# Reshaping an antibody against an archaeal LSM protein

Our target is an LSM domain-containing protein from Euryarchaeota: MPAKRKYWDEFERNLGKLVEVHTFDGKVYRGFLSSYEEKHGNIYLERVKEKREIDGEERFEVVEGVGIAFRGHNVTRIIFLER

Our starting binder is an antibody Fv, with heavy and light variable domains: VH: QVQLTESGPGLVAPSQSLSITCTVSGFSLTSYRDHWVRQPPGKGLEWLVVIGSSGSTHYNSALKSRLSISKDNSKSQVFLKMNSLQTDDTAMYYCARQFMDMYWGQGTTLTVSS VL: DIELTQSPATLSVTPGDSVSLSCRASQSVSQMLHWYQQKSHESPRLLIKYTDFRASGIPSRFSGSGSGTDFTLSINSVETEDFGMYFCQQSQQSPYTFGGGTKLEIK

Backbone model:
């Protein structure tokens, strides 16, 4: 399998699952992978929580709205949390 | 509305094989996973196997030698086969489709008895 | 295989009580822990996915918490329709095992 196709196969297997997205501004998000777009690497998450540090503890806080569309060039990594 | 319906033989003799069909309707998405889960009478749930929309499979290792899963996307059907049935395979058998949430069928009873 | 141990085996409560059900994993499942309700003669129903996300249509009186190996399902102000079996399931690694269940019954 071409390396590029193998990369996108993991996105396909994780549709509807909880994933973690890191962006260039250092923010970290968790949400359900609802869709992705291969050409530009755009990623759509629903029911998103953003990692915050509160009183020295890390917590994921609800981000209001339907979800977040991440522009591919702003994403540094995605972590597939479920095997 | 999404509906899953299991159909199977009901009663099977020991050493025979089980074939169960799950038919899915009201689901238009192309990316999902289908699970089989069983529940012996009065007991808990046992996960059996999953098949992805692309055909990838993962089996419960304790049962892998006796299980096979396949599907027919054109008919929206998923098939479970289990060989070498014994009386302790008697259970309710459920199919479930996973995408965001889980959609369960009503189940079909298998009794393994001579 | 990851073993899930649910406790207690049975909870007897009066409608209006608040309860907590425990699920303990034999090794870390991170956040990959889900809760199901099963009423007599019915299919399982997903309540909570990934530790603390309510599934679609689930009342806000149901909530989940925990991480790693210790997880809790909480029901604030139990209603008569809540009596039945509750199962946890992990999806961290195959086989995606279930716990043995907790029976919630009327006192």
């Amino acid at each position: 399998m071409p390396a590029k196709r193998k990369y996108w196969d993991e996105f396909e297997r994780n549709l509807g699952k909880l994933v973690e997205v890191h962006t260039f501004d250092g923010k970290v998000y968790r949400g359900f992978l609802s869709s992705y777009e291969e050409k530009h690497g755009n990623i759509y998450l629903e029911r998103v929580k953003e990692k915050r540090e509160i009183d020295g503890e890390e917590r994921f806080e609800v981000v209001e709205g339907v979800g977040i569309a991440f522009r591919g060039h702003n994403v540094t990594r995605i972590i597939f949390l479920e095997r | 509305q999404v509906q899953l319906t299991e159909s199977g033989p009901g009663l099977v003799a020991p050493s025979q094989s089980l074939s169960i069909t799950c038919t899915v309707s009201g689901f238009s998405l192309t990316s999902y996973r289908d699970h089989w889960v069983r529940q012996p009478p009065g007991k808990g749930l046992e996960w059996l196997v999953v098949i992805g929309s692309s055909g990838s499979t993962h089996y419960n290792s304790a049962l892998k030698s006796r299980l096979s899963i396949s599907k027919d996307n054109s008919k929206s059907q998923v098939f479970l086969k289990m060989n070498s049935l014994q009386t302790d395979d008697t259970a309710m058998y459920y199919c479930a489709r996973q995408f965001m949430d889980m959609y369960w069928g009503q189940g079909t009873t298998l009794t393994v008895s001579s | 295989d990851i073993e899930l141990t649910q406790s207690p085996a049975t909870l007897s409560v009066t409608p209006g009580d608040s309860v907590s059900l425990s699920c303990r994993a034999s090794q870390s499942v991170s956040q990959m822990l889900h809760w199901y309700q099963q009423k007599s003669h019915e299919s399982p129903r997903l309540l909570i996915k990934y530790t603390d996300f309510r599934a679609s249509g689930i009342p806000s009186r149901f909530s989940g918490s925990g991480s790693g190996t210790d997880f809790t399902l909480s029901i604030n102000s139990v209603e008569t329709e809540d009596f039945g079996m509750y199962f946890c399931q992990q999806s961290q690694q195959s086989p995606y095992t279930f716990g043995g269940g907790t029976k919630l019954e009327i006192k």

The site centres on target strands carrying G16, K17, L18 and F32. Around them lie target L15 and the charged R30, R47, K49 and E82. Numbering is sequential along each chain, and I'll call binder residues heavy or light. Every structure here is a computed prediction, and every outcome is judged from the modelled interface, not measured.

## 1. Light F to V at position 53

We begin in CDR-L2, where light F53 rests against target L18, F32, R47 and K49. With valine in place, the target is predicted to be engaged far worse than by the starting design. The mutant has no reliable pose, so I can only infer that valine is too short to cover this patch.

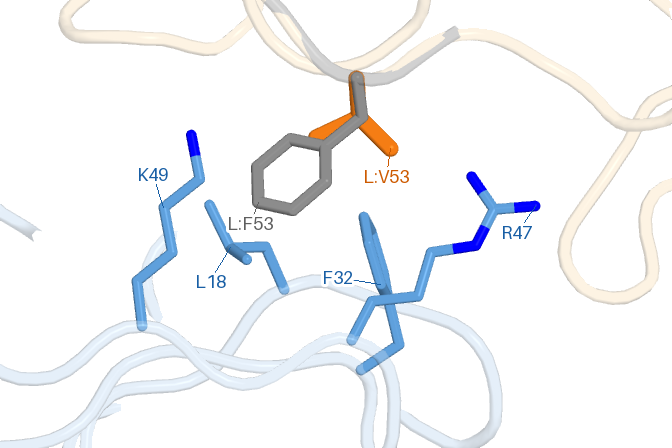
Light F to V at position 53, laid onto the earlier pose, with the old side chain gray, the new one orange and target L18, F32, R47 and K49 blue. Dashes in these pictures mark polar contacts in a single prediction; only those that persist from model to model count as bonds in the text.

## 2. Light Y to L at position 50 and Y to I at position 96

Light Y50, in CDR-L2, touches target L18, F32 and E82 and hydrogen-bonds to that glutamate. Light Y96, in CDR-L3, bonds to the backbone of target R83. The computed binding call for the pair is essentially no change, so we keep the start.

The leucine still touches target L18 and E82, while the isoleucine finds no lasting partner. New interactions, including a salt bridge from heavy D101 to target R47, may offset the lost hydrogen bonds.

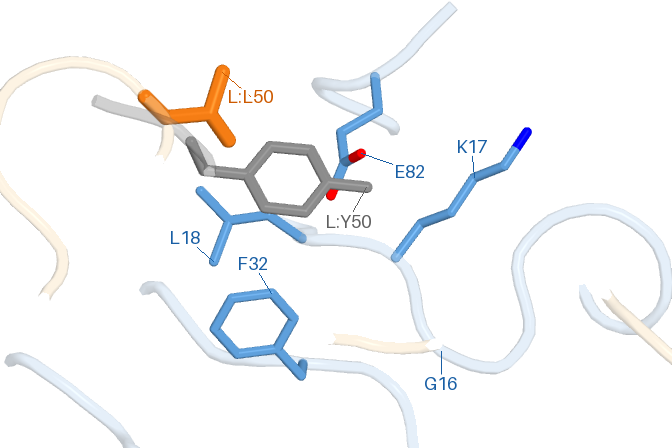
Light Y to L at position 50, with target G16, K17, L18, F32 and E82.

## 3. Light S to Y at position 91

Light S91, in CDR-L3, sits against target E82 and hydrogen-bonds to it. Taken alone, the tyrosine mutant is expected to bind less tightly than the start. Its placement is uncertain, but a large ring may simply not fit where the small serine makes its bond.

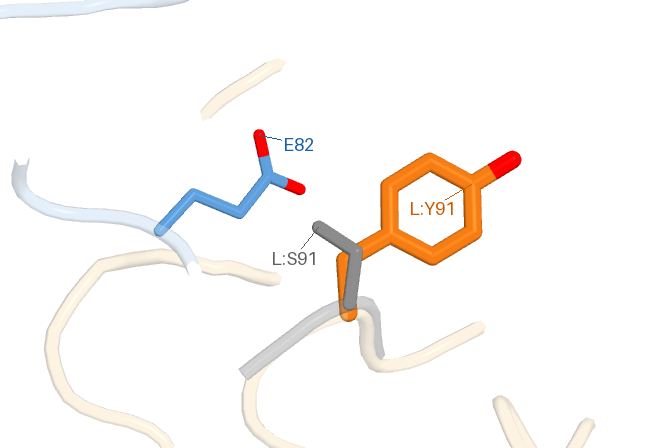
Light S to Y at position 91, laid onto the earlier pose beside target E82.

## 4. Heavy M to I at position 100 and light Q to I at position 31

Heavy M100, in CDR-H3, lies against target G16 and F32. Light Q31, in CDR-L1, hydrogen-bonds to target R30. It would seem that the two isoleucines leave predicted affinity higher, and we carry both forward as the best design so far.

Heavy I100 keeps methionine's partners and adds target S34 and E46, while light I31 only grazes target L18, R30 and L81. Broader packing by CDR-H3 is a tempting explanation, but the replacements arrive together, so neither can claim the credit.

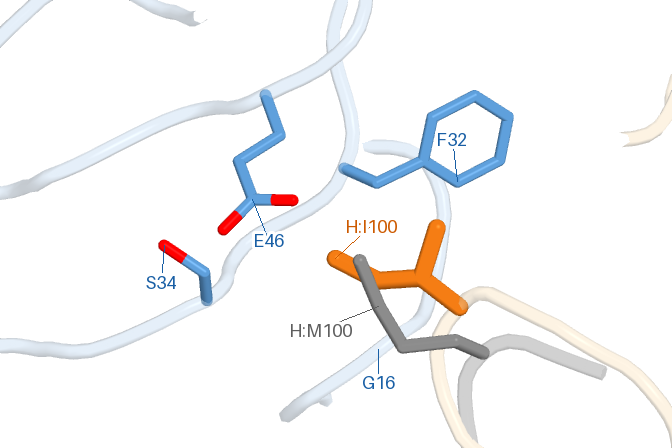
Heavy M to I at position 100, with target G16, F32, S34 and E46.

## 5. Heavy F to I at position 99

Next door in CDR-H3, heavy F99 now covers target L15, G16 and S34. With isoleucine introduced, modelled affinity falls sharply. The new side chain just brushes target G16, and heavy I100 loses target G16 and E46. The ring probably both supplies contact and holds its neighbour in position.

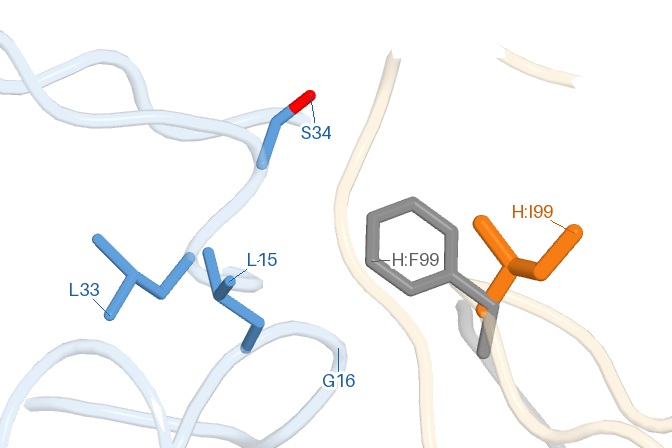
Heavy F to I at position 99, with target L15, G16, L33 and S34.

## 6. Heavy R to H at position 33

Heavy R33, in CDR-H1, hydrogen-bonds to the backbone of target L15 and leans on target K17, despite their shared positive charge. With histidine in place, the target is predicted to be engaged about as well as by the best design so far.

Histidine still touches target K17 and bonds to the backbone of target R13 instead. That looks like an even trade, and arginine stays.

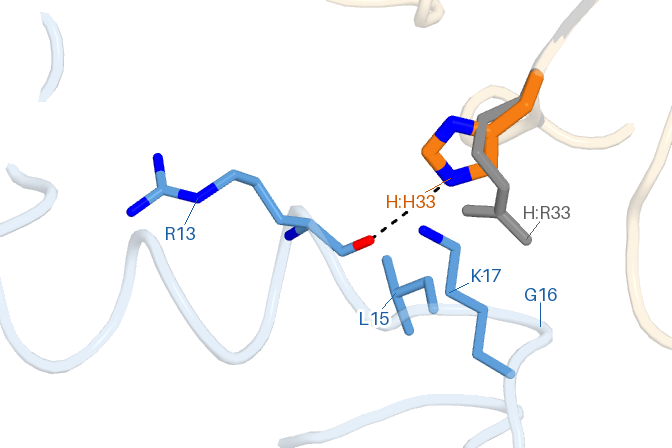
Heavy R to H at position 33, with target R13, L15, G16 and K17.

## 7. Heavy I to V at position 100

Heavy I100 touches target G16, F32, S34 and E46. The computed binding call for valine is a loss. It keeps target G16 and F32, even adding a backbone hydrogen bond to the glycine, but no longer reaches the other two. Heavy R33 also loses its backbone bond. Being one carbon smaller, valine probably fills this space less well.

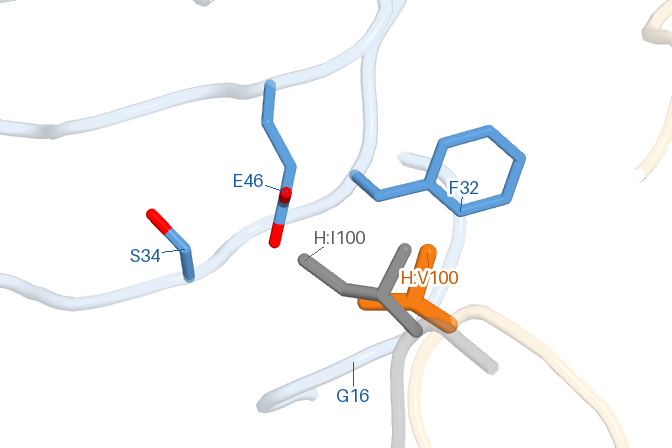
Heavy I to V at position 100, with target G16, F32, S34 and E46.

## 8. Light Y to E at position 50

Light Y50 still contacts target L18 and F32 and bonds to target E82. Taken alone, the glutamate mutant may well bind as tightly as the best design so far, according to the prediction.

Glutamate touches the same residues, but trades the hydrogen bond for a negative charge close to target E82. We keep tyrosine, although neither its ring nor its hydroxyl appears essential.

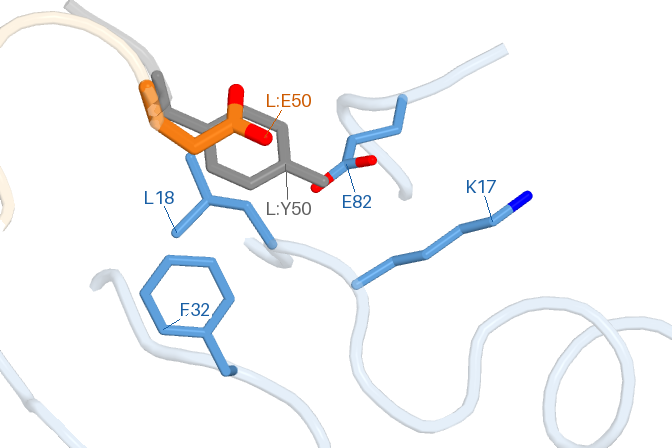
Light Y to E at position 50, with target K17, L18, F32 and E82.

## 9. Heavy F to I at position 99 and light K to R at position 49

Heavy F99 covers target L15, G16 and S34, while light K49, a framework residue, touches target F32 near the like charge of target R47. It would seem that this pair leaves predicted affinity lower.

Isoleucine again scarcely reaches target G16. Arginine keeps target F32 and gains a hydrogen bond to the backbone of target G16. The loss is milder than with the isoleucine alone, so arginine may partly compensate, but we take neither forward.

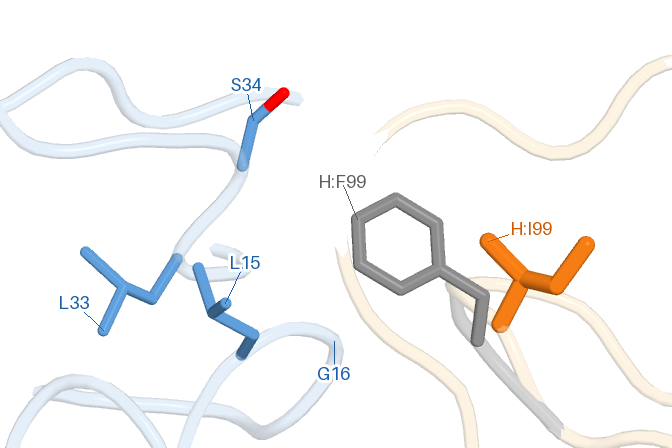
Heavy F to I at position 99 in the double mutant, with target L15, G16, L33 and S34.

## 10. Heavy R to G at position 33

Recall that heavy R33 meets target K17 and the backbone of target L15. With glycine introduced, computed affinity drops steeply, and no dependable pose emerges. Since histidine is tolerated, the position probably needs a side chain that can pack and hydrogen-bond. Glycine may also loosen the loop.

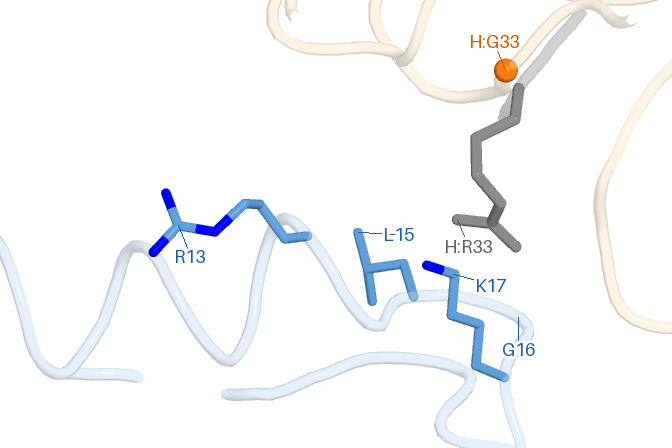
Heavy R to G at position 33, with target R13, L15, G16 and K17.

## 11. Heavy F to S at position 99

We return to heavy F99, over target L15, G16 and S34. With serine in place, the target is predicted to be engaged far worse than by the best design so far. Serine only skims target G16, and heavy R33 loses its backbone bond. A small polar group presumably cannot replace a broad nonpolar face.

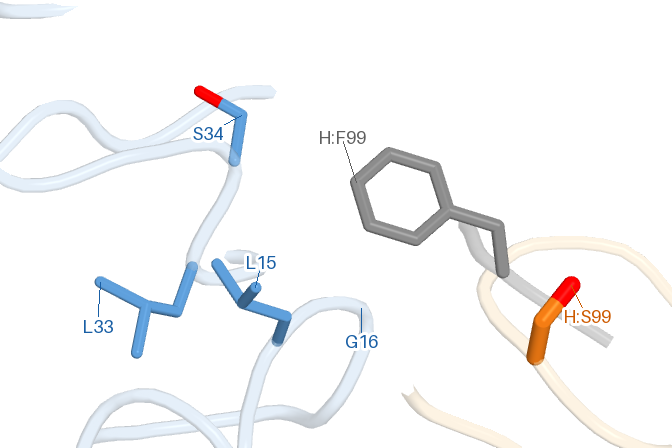
Heavy F to S at position 99, with target L15, G16, L33 and S34.

## 12. Heavy F to M at position 99

Now methionine replaces the same ring over target L15, G16 and S34. The computed binding call is a large loss. Methionine hardly meets target G16, and heavy R33 and I100 both shed contacts. Being large and hydrophobic is evidently not enough, which suggests that the ring's flat, rigid shape matters.

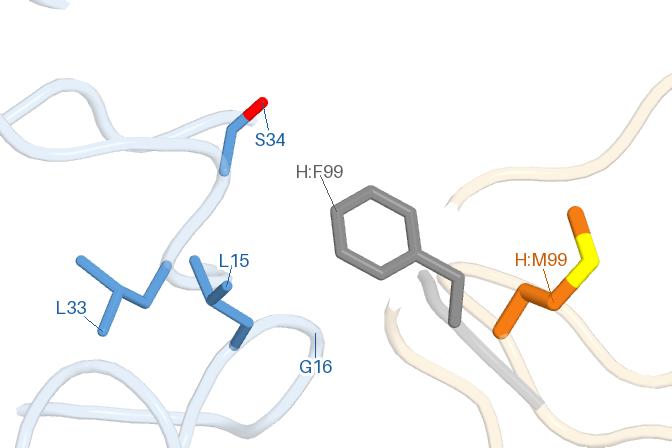
Heavy F to M at position 99, with target L15, G16, L33 and S34.

## 13. Heavy Q to E at position 98

Heavy Q98, in CDR-H3, has no persistent contact with the target. Taken alone, the glutamate mutant is predicted to bind more tightly, and it becomes the best design so far.

Glutamate has no persistent contact either. However, heavy R33 gains a salt bridge to target E82 while giving up its bond to target L15, and heavy I100 gains a backbone hydrogen bond to target G16 while losing target S34. The benefit is probably indirect, through how the loops settle.

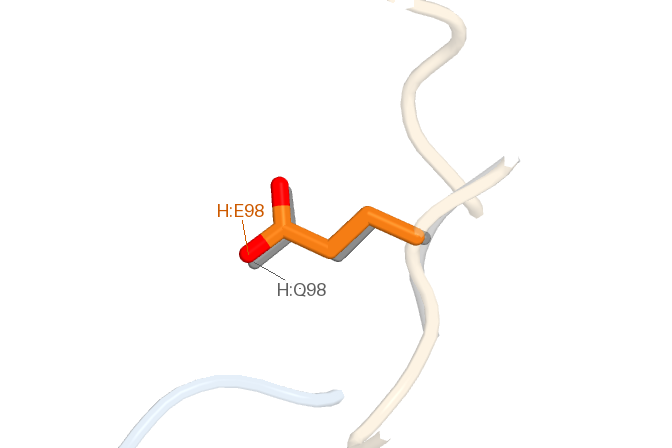
Heavy Q to E at position 98, with no target residue near enough to draw.

## 14. Heavy F to S at position 99, beside heavy E98

In this new setting, heavy F99 touches target L15 and G16. It would seem that serine leaves modelled affinity lower. It makes only glancing contact with target G16, and heavy I100 loses its backbone bond there. New hydrogen bonds, from heavy S31 to the backbone of target L15 and light S56 to target R47, may cushion the loss of the ring.

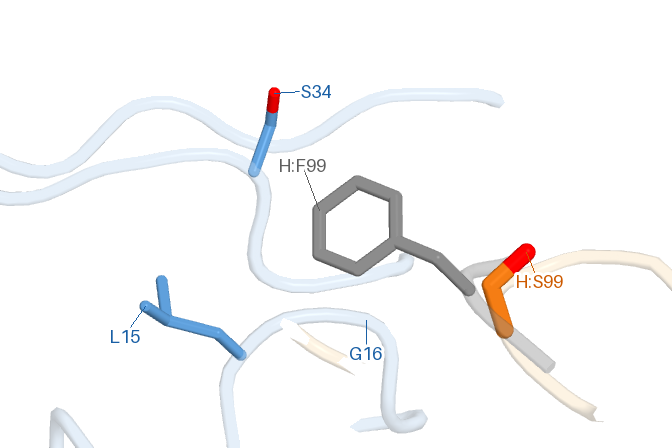
Heavy F to S at position 99, with target L15, G16 and S34.

## 15. Light F to Q at position 53

Light F53 now nestles among target L18, R30, F32 and K49. With glutamine introduced, predicted affinity falls a long way, and the binder cannot be placed with confidence. Longer, polar glutamine joins short, nonpolar valine as a poor substitute, so I infer that this patch prefers a broad hydrophobic ring.

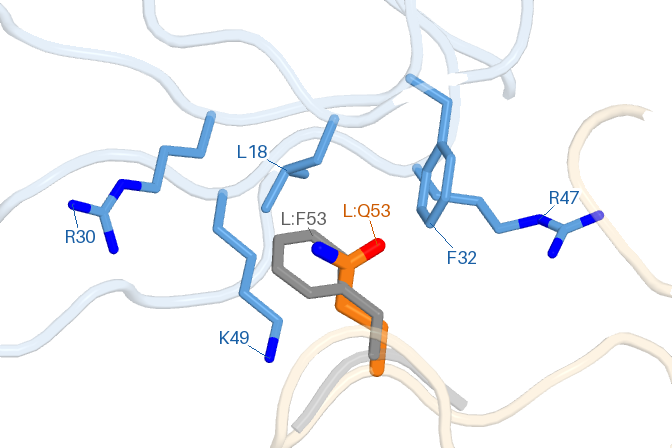
Light F to Q at position 53, laid onto the earlier pose, with target L18, R30, F32, R47 and K49.

## 16. Light M to L at position 32

Light M32, in CDR-L1, lies against target L81 and E82. With leucine in place, the target is predicted to be engaged better than by the best design so far, so we carry it forward.

Leucine touches only target E82, so the contacts don't explain the gain. Perhaps its less flexible side chain is easier to hold in place.

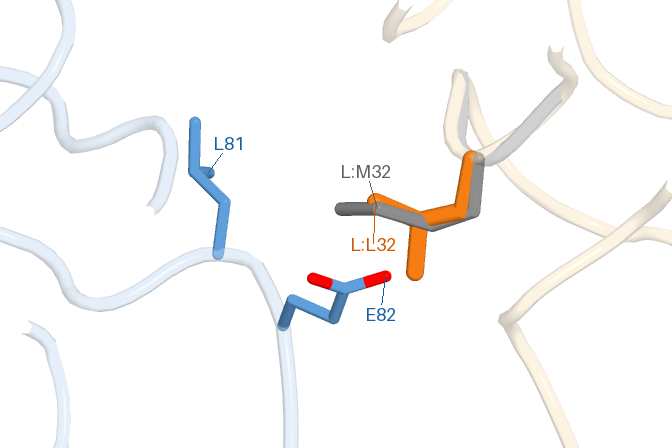
Light M to L at position 32, with target L81 and E82.

## 17. Heavy F to Y at position 99 and light S to K at position 30

Heavy F99 rests on target L15 and G16, while light S30, in CDR-L1, has no regular target partner. The computed binding call for the pair is no real change, and we adopt neither.

Tyrosine keeps phenylalanine's contacts, and the new lysine finds no steady ones. Light K49 slips off target F32, apparently at little cost.

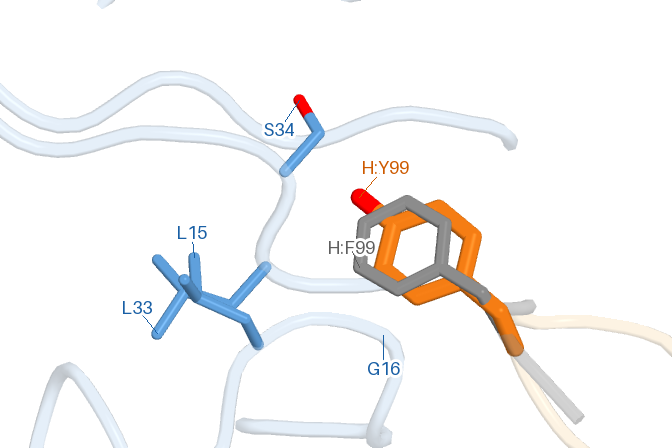
Heavy F to Y at position 99 in the double mutant, with target L15, G16, L33 and S34.

## 18. Heavy F to Y at position 99

Here only the ring over target L15 and G16 changes. Taken alone, the tyrosine mutant is expected to bind about as tightly as the best design so far, so phenylalanine stays. Tyrosine preserves both contacts, as isoleucine, serine and methionine do not. A likely reason is that glycine, lacking a side chain, exposes backbone on which a flat ring can lie.

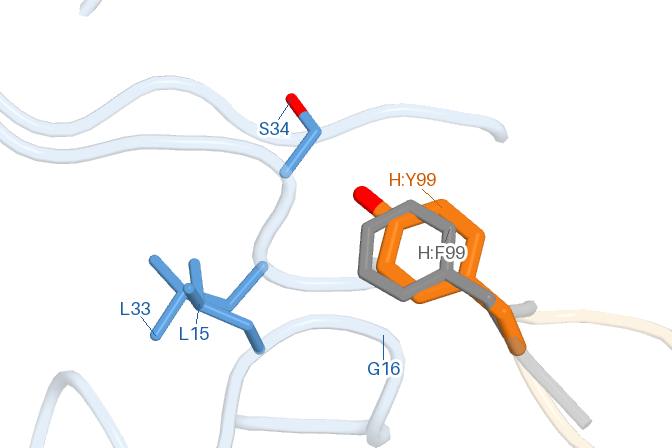
Heavy F to Y at position 99, with target L15, G16, L33 and S34.

## What this target wants from a binder

Our best design overall changes heavy Q to E at position 98, heavy M to I at position 100, light Q to I at position 31 and light M to L at position 32. It is predicted to bind far better than the start, with a confidently modelled interface.

Here is its sequence: VH: QVQLTESGPGLVAPSQSLSITCTVSGFSLTSYRDHWVRQPPGKGLEWLVVIGSSGSTHYNSALKSRLSISKDNSKSQVFLKMNSLQTDDTAMYYCAREFIDMYWGQGTTLTVSS VL: DIELTQSPATLSVTPGDSVSLSCRASQSVSILLHWYQQKSHESPRLLIKYTDFRASGIPSRFSGSGSGTDFTLSINSVETEDFGMYFCQQSQQSPYTFGGGTKLEIK

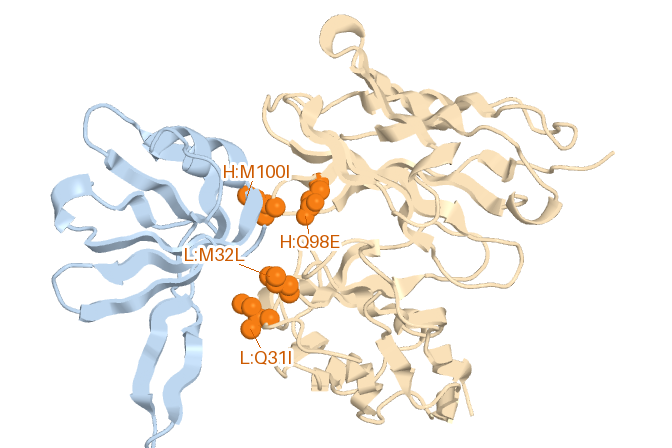
The whole final complex, with the target pale blue, the binder pale orange and the side chains that differ from the start as orange spheres.

The predictions favor two aromatic anchors: phenylalanine or tyrosine at heavy 99, over target L15 and G16, and phenylalanine at light 53, against target L18 and F32. Around these, they favor isoleucine over valine at heavy 100, arginine or histidine at heavy 33, and a small hydrogen-bonding serine at light 91. They also favor glutamate at heavy 98 and leucine at light 32, for less certain reasons, while isoleucine at light 31 is supported only as part of a pair.

Salt bridges from heavy D101 to target R47 and light D52 to target K49 complete the modelled interface, though no mutant replaces those residues. Light 50 appears tolerant despite its contacts. What the predictions advise against is bulky tyrosine at light 91, glycine at heavy 33, and giving up either aromatic anchor.